# Substitutions in a minibinder against a Thermoprotei peroxiredoxin

The target peroxiredoxin: MSEGKRKLGIVFASGASNRICCLIIYGATALAMGYDVRVHLVNEGLVAFKKDVLPKLSTDDIDLTTFPQYFKPYVETYLKNLKESISSGKVKDWYSWIKELKDLYRDSFKIYACPLAAQFYNIKKEDLADVVDDIKGAEAFLDEVYGGPILYIG

The 83-residue starting minibinder: SNLLAGKTDEELEDLIRAAVEAVEEWEKNGMTLEELEERIAELAKKAGLTDEIDQRKFALIIRLFFGPMIEGDKERVLAALRQ

This is the structural model for those sequences.
Amino acid sequence: MSEGKRKLGIVFASGASNRICCLIIYGATALAMGYDVRVHLVNEGLVAFKKDVLPKLSTDDIDLTTFPQYFKPYVETYLKNLKESISSGKVKDWYSWIKELKDLYRDSFKIYACPLAAQFYNIKKEDLADVVDDIKGAEAFLDEVYGGPILYIG
Amino acid sequence: SNLLAGKTDEELEDLIRAAVEAVEEWEKNGMTLEELEERIAELAKKAGLTDEIDQRKFALIIRLFFGPMIEGDKERVLAALRQ
Repeated sequence: MSEGKRKLGIVFASGASNRICCLIIYGATALAMGYDVRVHLVNEGLVAFKKDVLPKLSTDDIDLTTFPQYFKPYVETYLKNLKESISSGKVKDWYSWIKELKDLYRDSFKIYACPLAAQFYNIKKEDLADVVDDIKGAEAFLDEVYGGPILYIG
Repeated sequence: SNLLAGKTDEELEDLIRAAVEAVEEWEKNGMTLEELEERIAELAKKAGLTDEIDQRKFALIIRLFFGPMIEGDKERVLAALRQ
């Protein structure tokens, strides 16, 4: 318990705004509890962290095509309530919240982009939001979270 | 975290009670999130946390563990989904 810092890995594979919420809540909670947190952005999760995408995911309408038809009106309700909470000053937008965590927790909180996903999506480091620390593969991610839990958010 | 190190039980209890009261006021729409964070950070400063980063971390921790924002927002979303 006192010998090493606890670690949380998050493999983030989704571009959905209501999944970014889960990334933020589990990441922030783990950081507050004294963990090191590492995020690996894969697939649509990498696309979600582009400069021109991430700030809009909690403030703009989003494409619901990845949700089953039955859930689309519920997701619309979620997003409406989220936007109202942001505009009234009750909740931060997702980008601002992630930026705050980065500023407060610095080396304890690192976000890496999967190099294979970056290659296939033709995404370069400069295309990514400033909260993304580096492009690092799965081996580096696994080494940095060794011995801790890993959450998959798809 | 190190933020709570060095406080007596009484000092910690007083600080947390004051911060929770601020969270309760925020829950009832008596202030914005920014106002809540500033108030809790100032409470921490008066209680001896002199580093601004530590003050902001304390405010985040209080909001996460004692605030309804995460729990309250989840419950509202879930209630809407159960209509």

The target site combines a largely hydrophobic helical surface (A28, T29, A32, M33, W97, L101, L104, Y105), the neighbouring acidic E100, and a loop from G89 to K92. The binder meets the surface mainly with helix 3, and the loop with the turn between helices 1 and 2.

All structures and binding outcomes here are computed predictions, not assay results. Each design modifies the running best and is compared with it. Residues belong to the binder unless labelled as the target's.

## E to Y at position 37, R to H at 56, V to L at 77

E37 in helix 2 forms a salt bridge with target K92, R56 in helix 3 rests against target L104, and V77 has no steady contact. This variant shows greatly reduced predicted binding and is dropped. No reliable pose emerges, and the substitutions' effects cannot be separated.

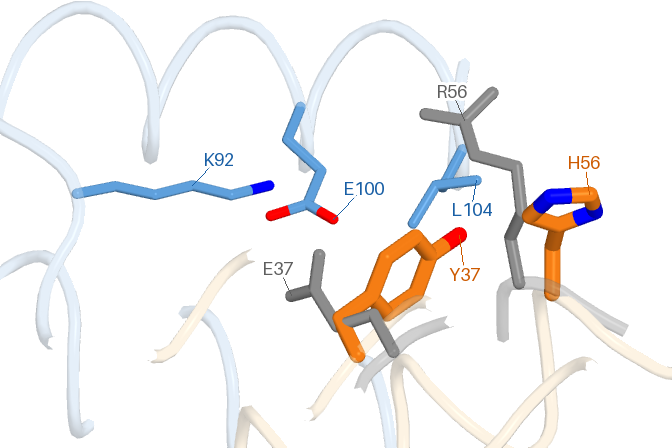
E to Y at position 37 and R to H at 56, overlaid on the earlier pose (old side chains gray, new orange), with target K92, E100 and L104 in blue. Each close-up shows one of several predicted models, with close polar atoms joined by dashes; the text follows the consensus of the predictions, so the two can differ.

## L to V at position 33

L33, in helix 2, makes a backbone hydrogen bond with target G89 and leans on target K90, V91 and K92. The predicted interaction is strengthened, making this the running best. Valine keeps the hydrogen bond, and T32 now touches target G89. The shorter side chain may let the two backbones settle together.

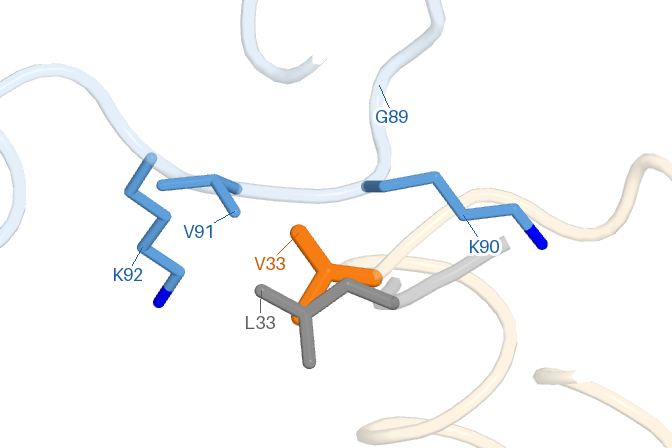
L to V at position 33, with target G89 to K92.

## V to H at position 33, E to D at 37, R to Y at 56, L to Y at 64

V33 and E37 hold the target loop, while R56 and L64 touch target L104 and A28, respectively. Predicted binding is much weaker, so V33 and the others stay. The complex cannot be placed with confidence; three new rings may crowd the interface.

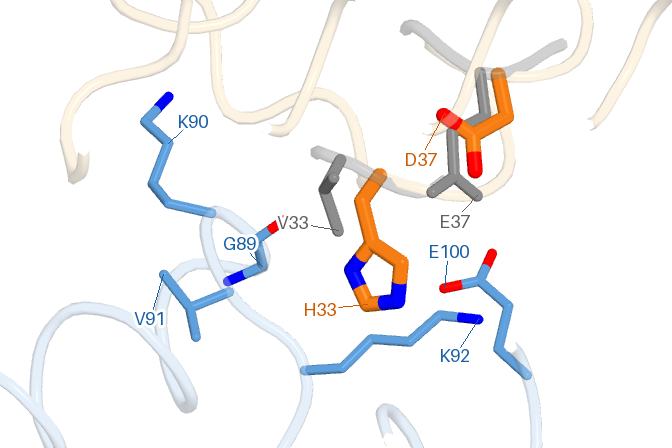
V to H at position 33 and E to D at 37, with target G89 to K92 and E100.

## W to D at position 26

W26, in helix 1, lies against target K90 and hydrogen-bonds to it through the backbone. The predicted outcome is a loss, and tryptophan stays. Aspartate makes no steady contact, and N29 and M31 lose their backbone hydrogen bonds to that lysine. Apparently a complementary charge cannot replace the ring's support.

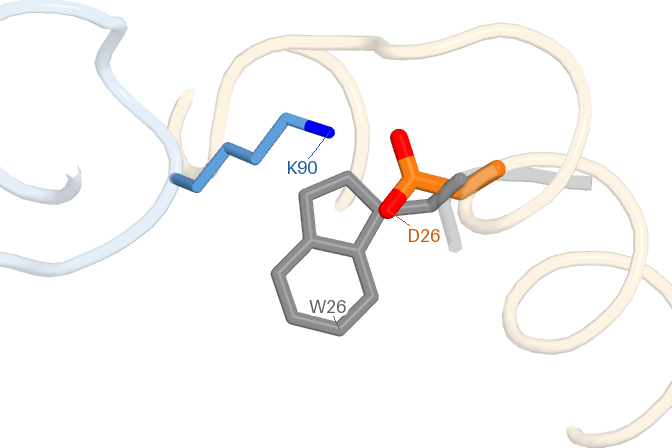
W to D at position 26, with target K90.

## K to V at position 57

K57, in helix 3, lies across target L104 and Y105. Valine makes for a far worse predicted binder, with no dependable pose, and is discarded. Lysine's long aliphatic stem and charged tip may suit a partly exposed position, and valine is also a poorer helix former.

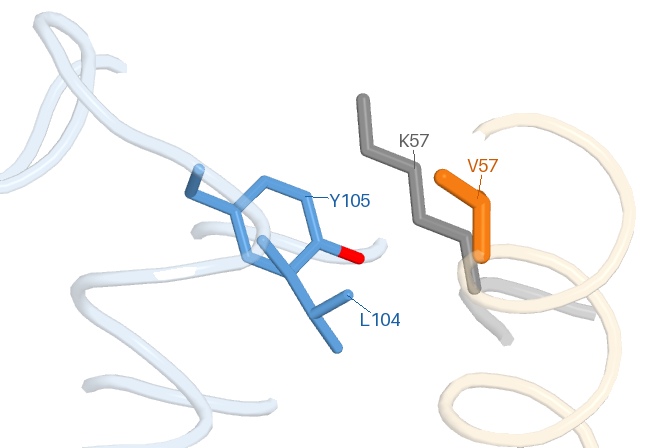
V replacing K at position 57, overlaid on the earlier pose, with target L104 and Y105.

## L to F at position 4, K to M at 7, E to D at 34, A to I at 41

Only E34 reaches the target, grazing its G89 and K92. This variant's predicted binding is stronger than that of the running best, which it replaces. D34 still brushes target K92, W26 gains a hydrogen bond to target K90's backbone, and V33 touches target V91, although E37 loses its salt bridge. The benefit could be indirect, and no single substitution can claim it.

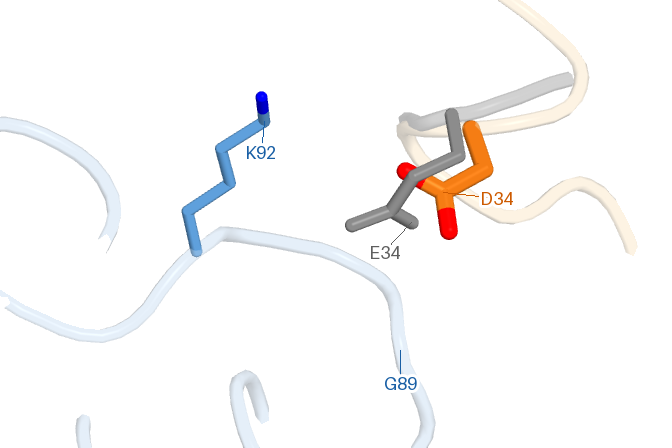
E to D at position 34, with target G89 and K92.

## G to P at position 30, E to D at 37, L to Y at 60, F to Y at 65

G30 skims target K90, and E37 sits near target E100. In helix 3, L60 touches target L104, and F65 covers target T29 and A32. The variant shows reduced predicted binding and is set aside. Y60 spreads across the helical surface and hydrogen-bonds to target W97, but Y65 barely makes contact, and W26, V33 and I53 lose interactions. Local gains may come at the expense of overall fit.

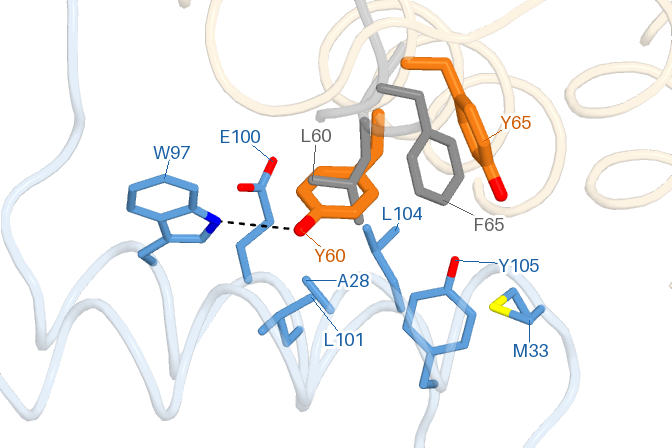
L to Y at position 60 and F to Y at 65, with target A28, W97, E100 and L104.

## K to Y at position 57, I to V at 61, R to M at 63, L to Y at 64

These helix 3 residues meet target L104 and Y105 (K57), A32 (I61), E100 (R63, by a salt bridge) and A28 (L64). The predicted interaction is severely weakened, and none is kept. Without a credible pose, lost charge pairing and added bulk are both plausible causes.

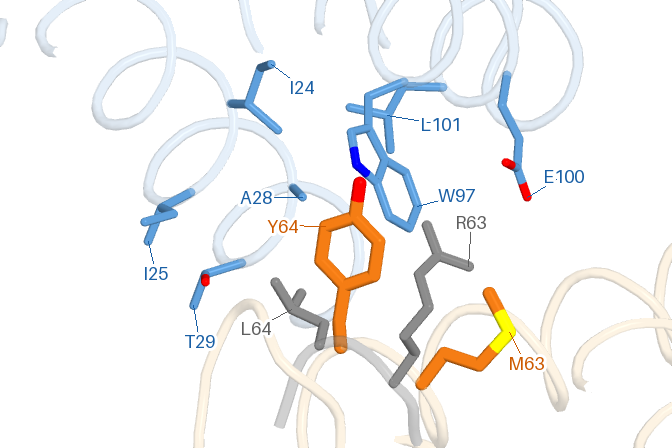
L to Y at position 64 and R to M at 63, with target A28, W97 and E100.

## T to I at position 32, V to M at 33, R to I at 63

T32 and V33 sit against the target loop, and R63 pairs with target E100. Predicted binding is much weaker, and the running best stands. M33 reaches further, to target K92 and W97, but I63 makes no steady contact. The extra hydrophobic packing may not repay the lost salt bridge.

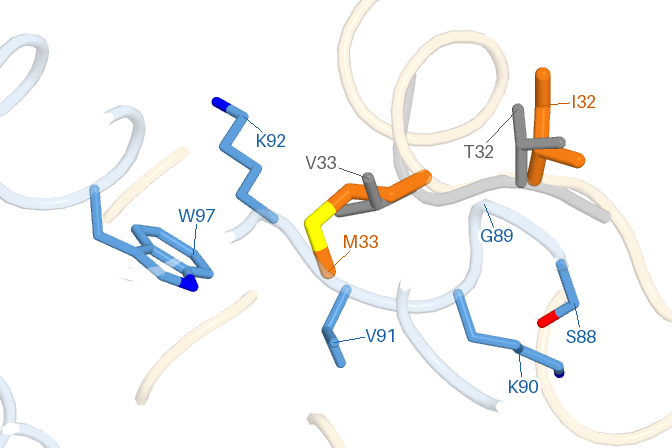
V to M at position 33 and T to I at 32, with target S88 to K92 and W97.

## V to R at position 33, L to W at 64, F to Y at 65, A to I at 80

V33 adjoins the target loop, L64 touches target A28, and F65 and helix 4's A80 both meet target A32. The predicted outcome is a large loss, so these are dropped. No convincing pose remains, perhaps because every substitution enlarges a contacting side chain.

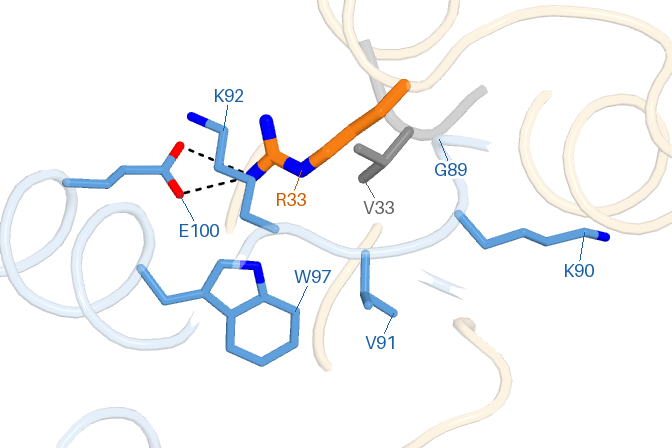
V to R at position 33, with target G89 to K92, W97 and E100.

## I to L at position 40

I40, in helix 2, has no steady target contact. Leucine makes for an essentially unchanged predicted binder and is not adopted. It too stays clear of the target, while E37 regains its salt bridge and F65 loses its packing. A conservative swap here seems tolerated.

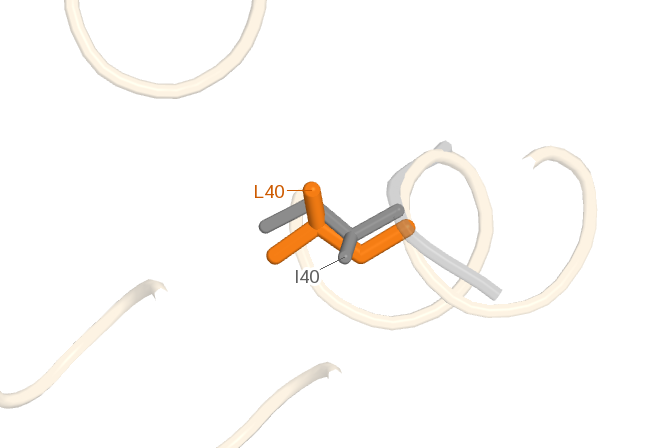
I to L at position 40, with no target residue close enough to draw.

## I to F at position 53, K to L at 57, R to V at 76

I53 and K57 share target L104, and R76 grazes target M33. This variant's predicted binding is far weaker than that of the running best, which remains. Its pose is uncertain. Losing K57 is a suspect, given the earlier valine result, but is not isolated here.

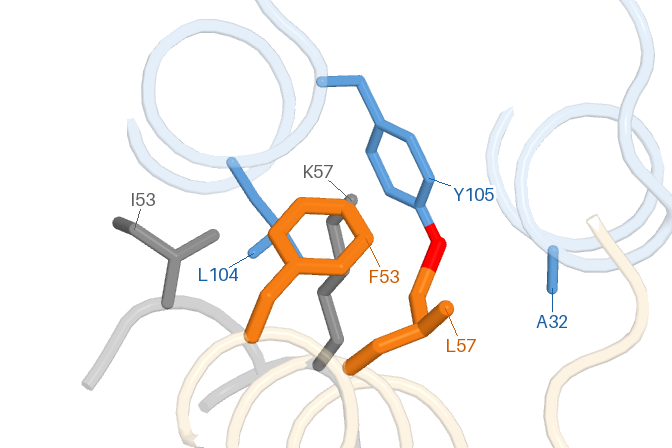
K to L at position 57 and I to F at 53, with target A32, L104 and Y105.

## I to L at position 16, P to D at 68, K to Y at 74

These residues, in helices 1, 3 and 4, make no steady target contacts. The variant shows greatly improved predicted binding and becomes the running best. The replacements make none either. E27 gains a backbone hydrogen bond to target K90, while W26 and F65 lose some interactions, which hardly explains the gain. Removing a helical proline might steady the fold, but the three changes are untested separately.

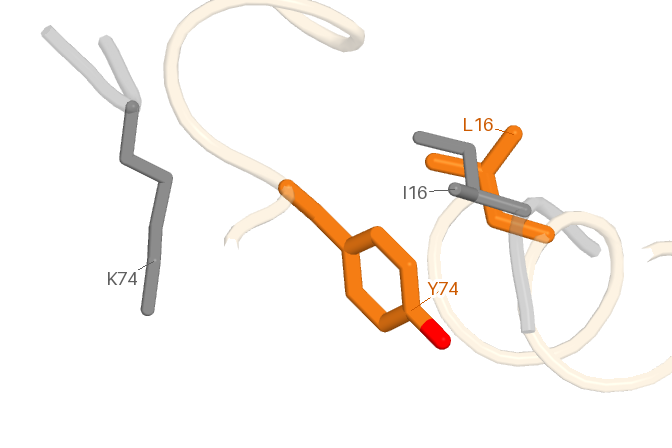
I to L at position 16 and K to Y at 74, with no target residue within drawing range.

## E to N at position 27, K to I at 57, R to L at 63, L to R at 64

E27 bonds to target K90, K57 spans target L104 and Y105, R63 pairs with target E100, and L64 touches target A28. The predicted interaction is greatly weakened, and nothing carries forward. N27 keeps the bond, but I57 barely reaches and L63 loses contact. R64 brings charge against target A28, T29 and A32, probably a poor setting for it.

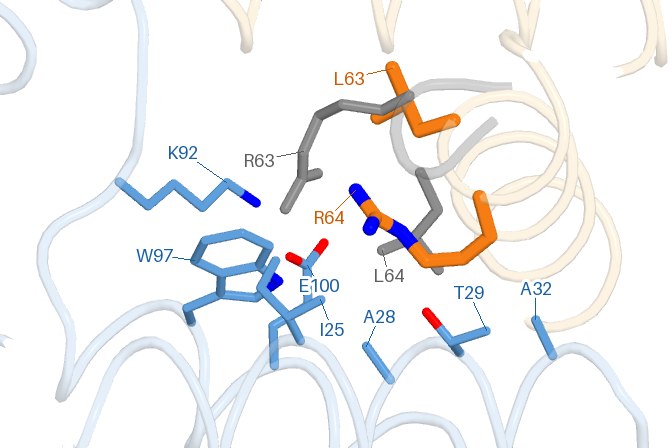
L to R at position 64 and R to L at 63, with target A28, T29, A32 and E100.

## T to S at position 32, V to W at 33, I to N at 53, L to Q at 64

T32 and V33 contact the target loop, while I53 and L64 meet target L104 and A28. Predicted binding is much weaker, leaving the running best in place. W33 keeps the backbone bond but loses valine's packing. Q64 hydrogen-bonds to target T29, yet burying amides at 53 and 64 may cost more than that returns.

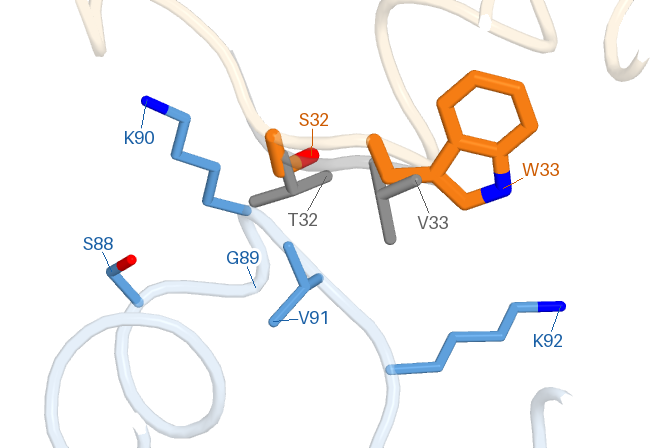
V to W at position 33 and T to S at 32, with target S88 to K92.

## I to L at position 61

I61 lightly touches target A32 and Y105. The predicted outcome is a large loss, and isoleucine stays. Leucine makes no steady contact, and L60 slips off target L104. Since the two are isomers, shape probably matters, perhaps in seating helix 3.

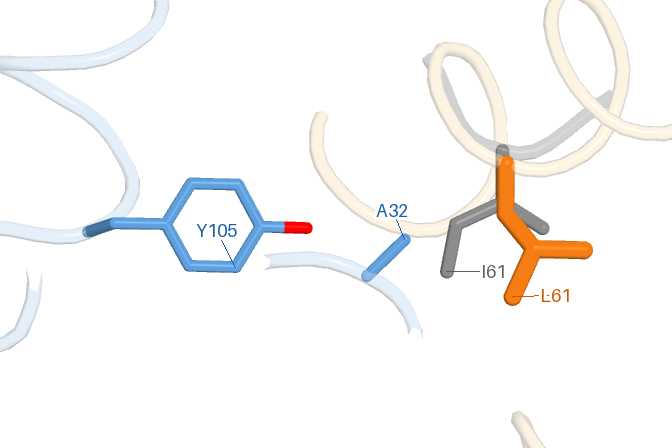
I to L at position 61, with target A32 and Y105.

## L to N at position 60, R to K at 63, L to V at 64

L60 touches target L104, R63 lies along target K92 and W97 while pairing with target E100, and L64 meets target A28. The combination makes for a far worse predicted binder and is rejected. N60 hydrogen-bonds to target Y105, V64 touches target A28 and T29, and K63 keeps only the salt bridge. I53 and position 60 both leave target L104, suggesting that polar contacts cannot replace this packing.

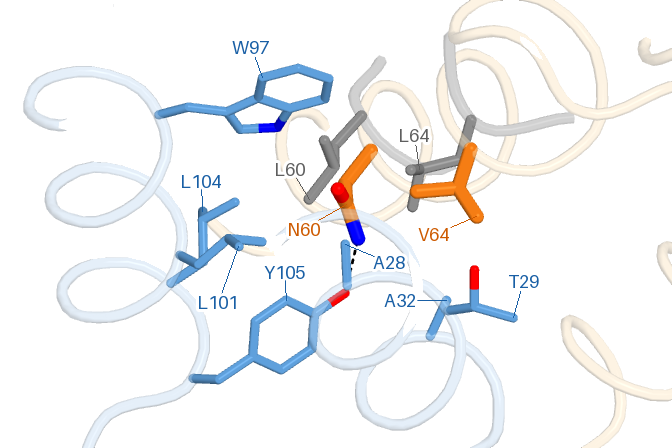
L to N at position 60 and L to V at 64, with target A28, T29, L104 and Y105.

## The final design

The overall best has a confidently modelled interface and far stronger predicted binding than the start. It carries F4, M7, L16, V33, D34, I41, D68 and Y74.

Its sequence: SNLFAGMTDEELEDLLRAAVEAVEEWEKNGMTVDELEERIIELAKKAGLTDEIDQRKFALIIRLFFGDMIEGDYERVLAALRQ

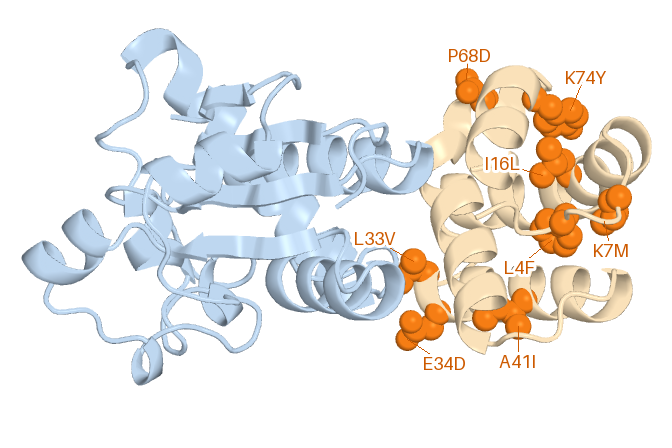
The final complex, with the target pale blue, the binder pale orange and substituted side chains as orange spheres.

## What the target wants

At the target's G89 to K92 loop, the predictions favor backbone hydrogen bonding with a compact valine at 33, and tryptophan over aspartate at 26. E27, N29 and T32 add contacts there, and D34 pairs with target K92.

On helix 3, they favor keeping I53, R56, K57 and L60 around target L104, with lysine at 57 and isoleucine at 61 each supported by a single substitution. Arginine at 63, pairing with target E100, and leucine at 64, against target A28, also look worth keeping, although both were only changed in combinations.

The predictions argue against bulk at 33, polar replacements for helix 3's hydrophobic residues, and treating extra contacts as progress. They favor looking beyond the interface too, since the largest gain comes from residues with no steady target contact.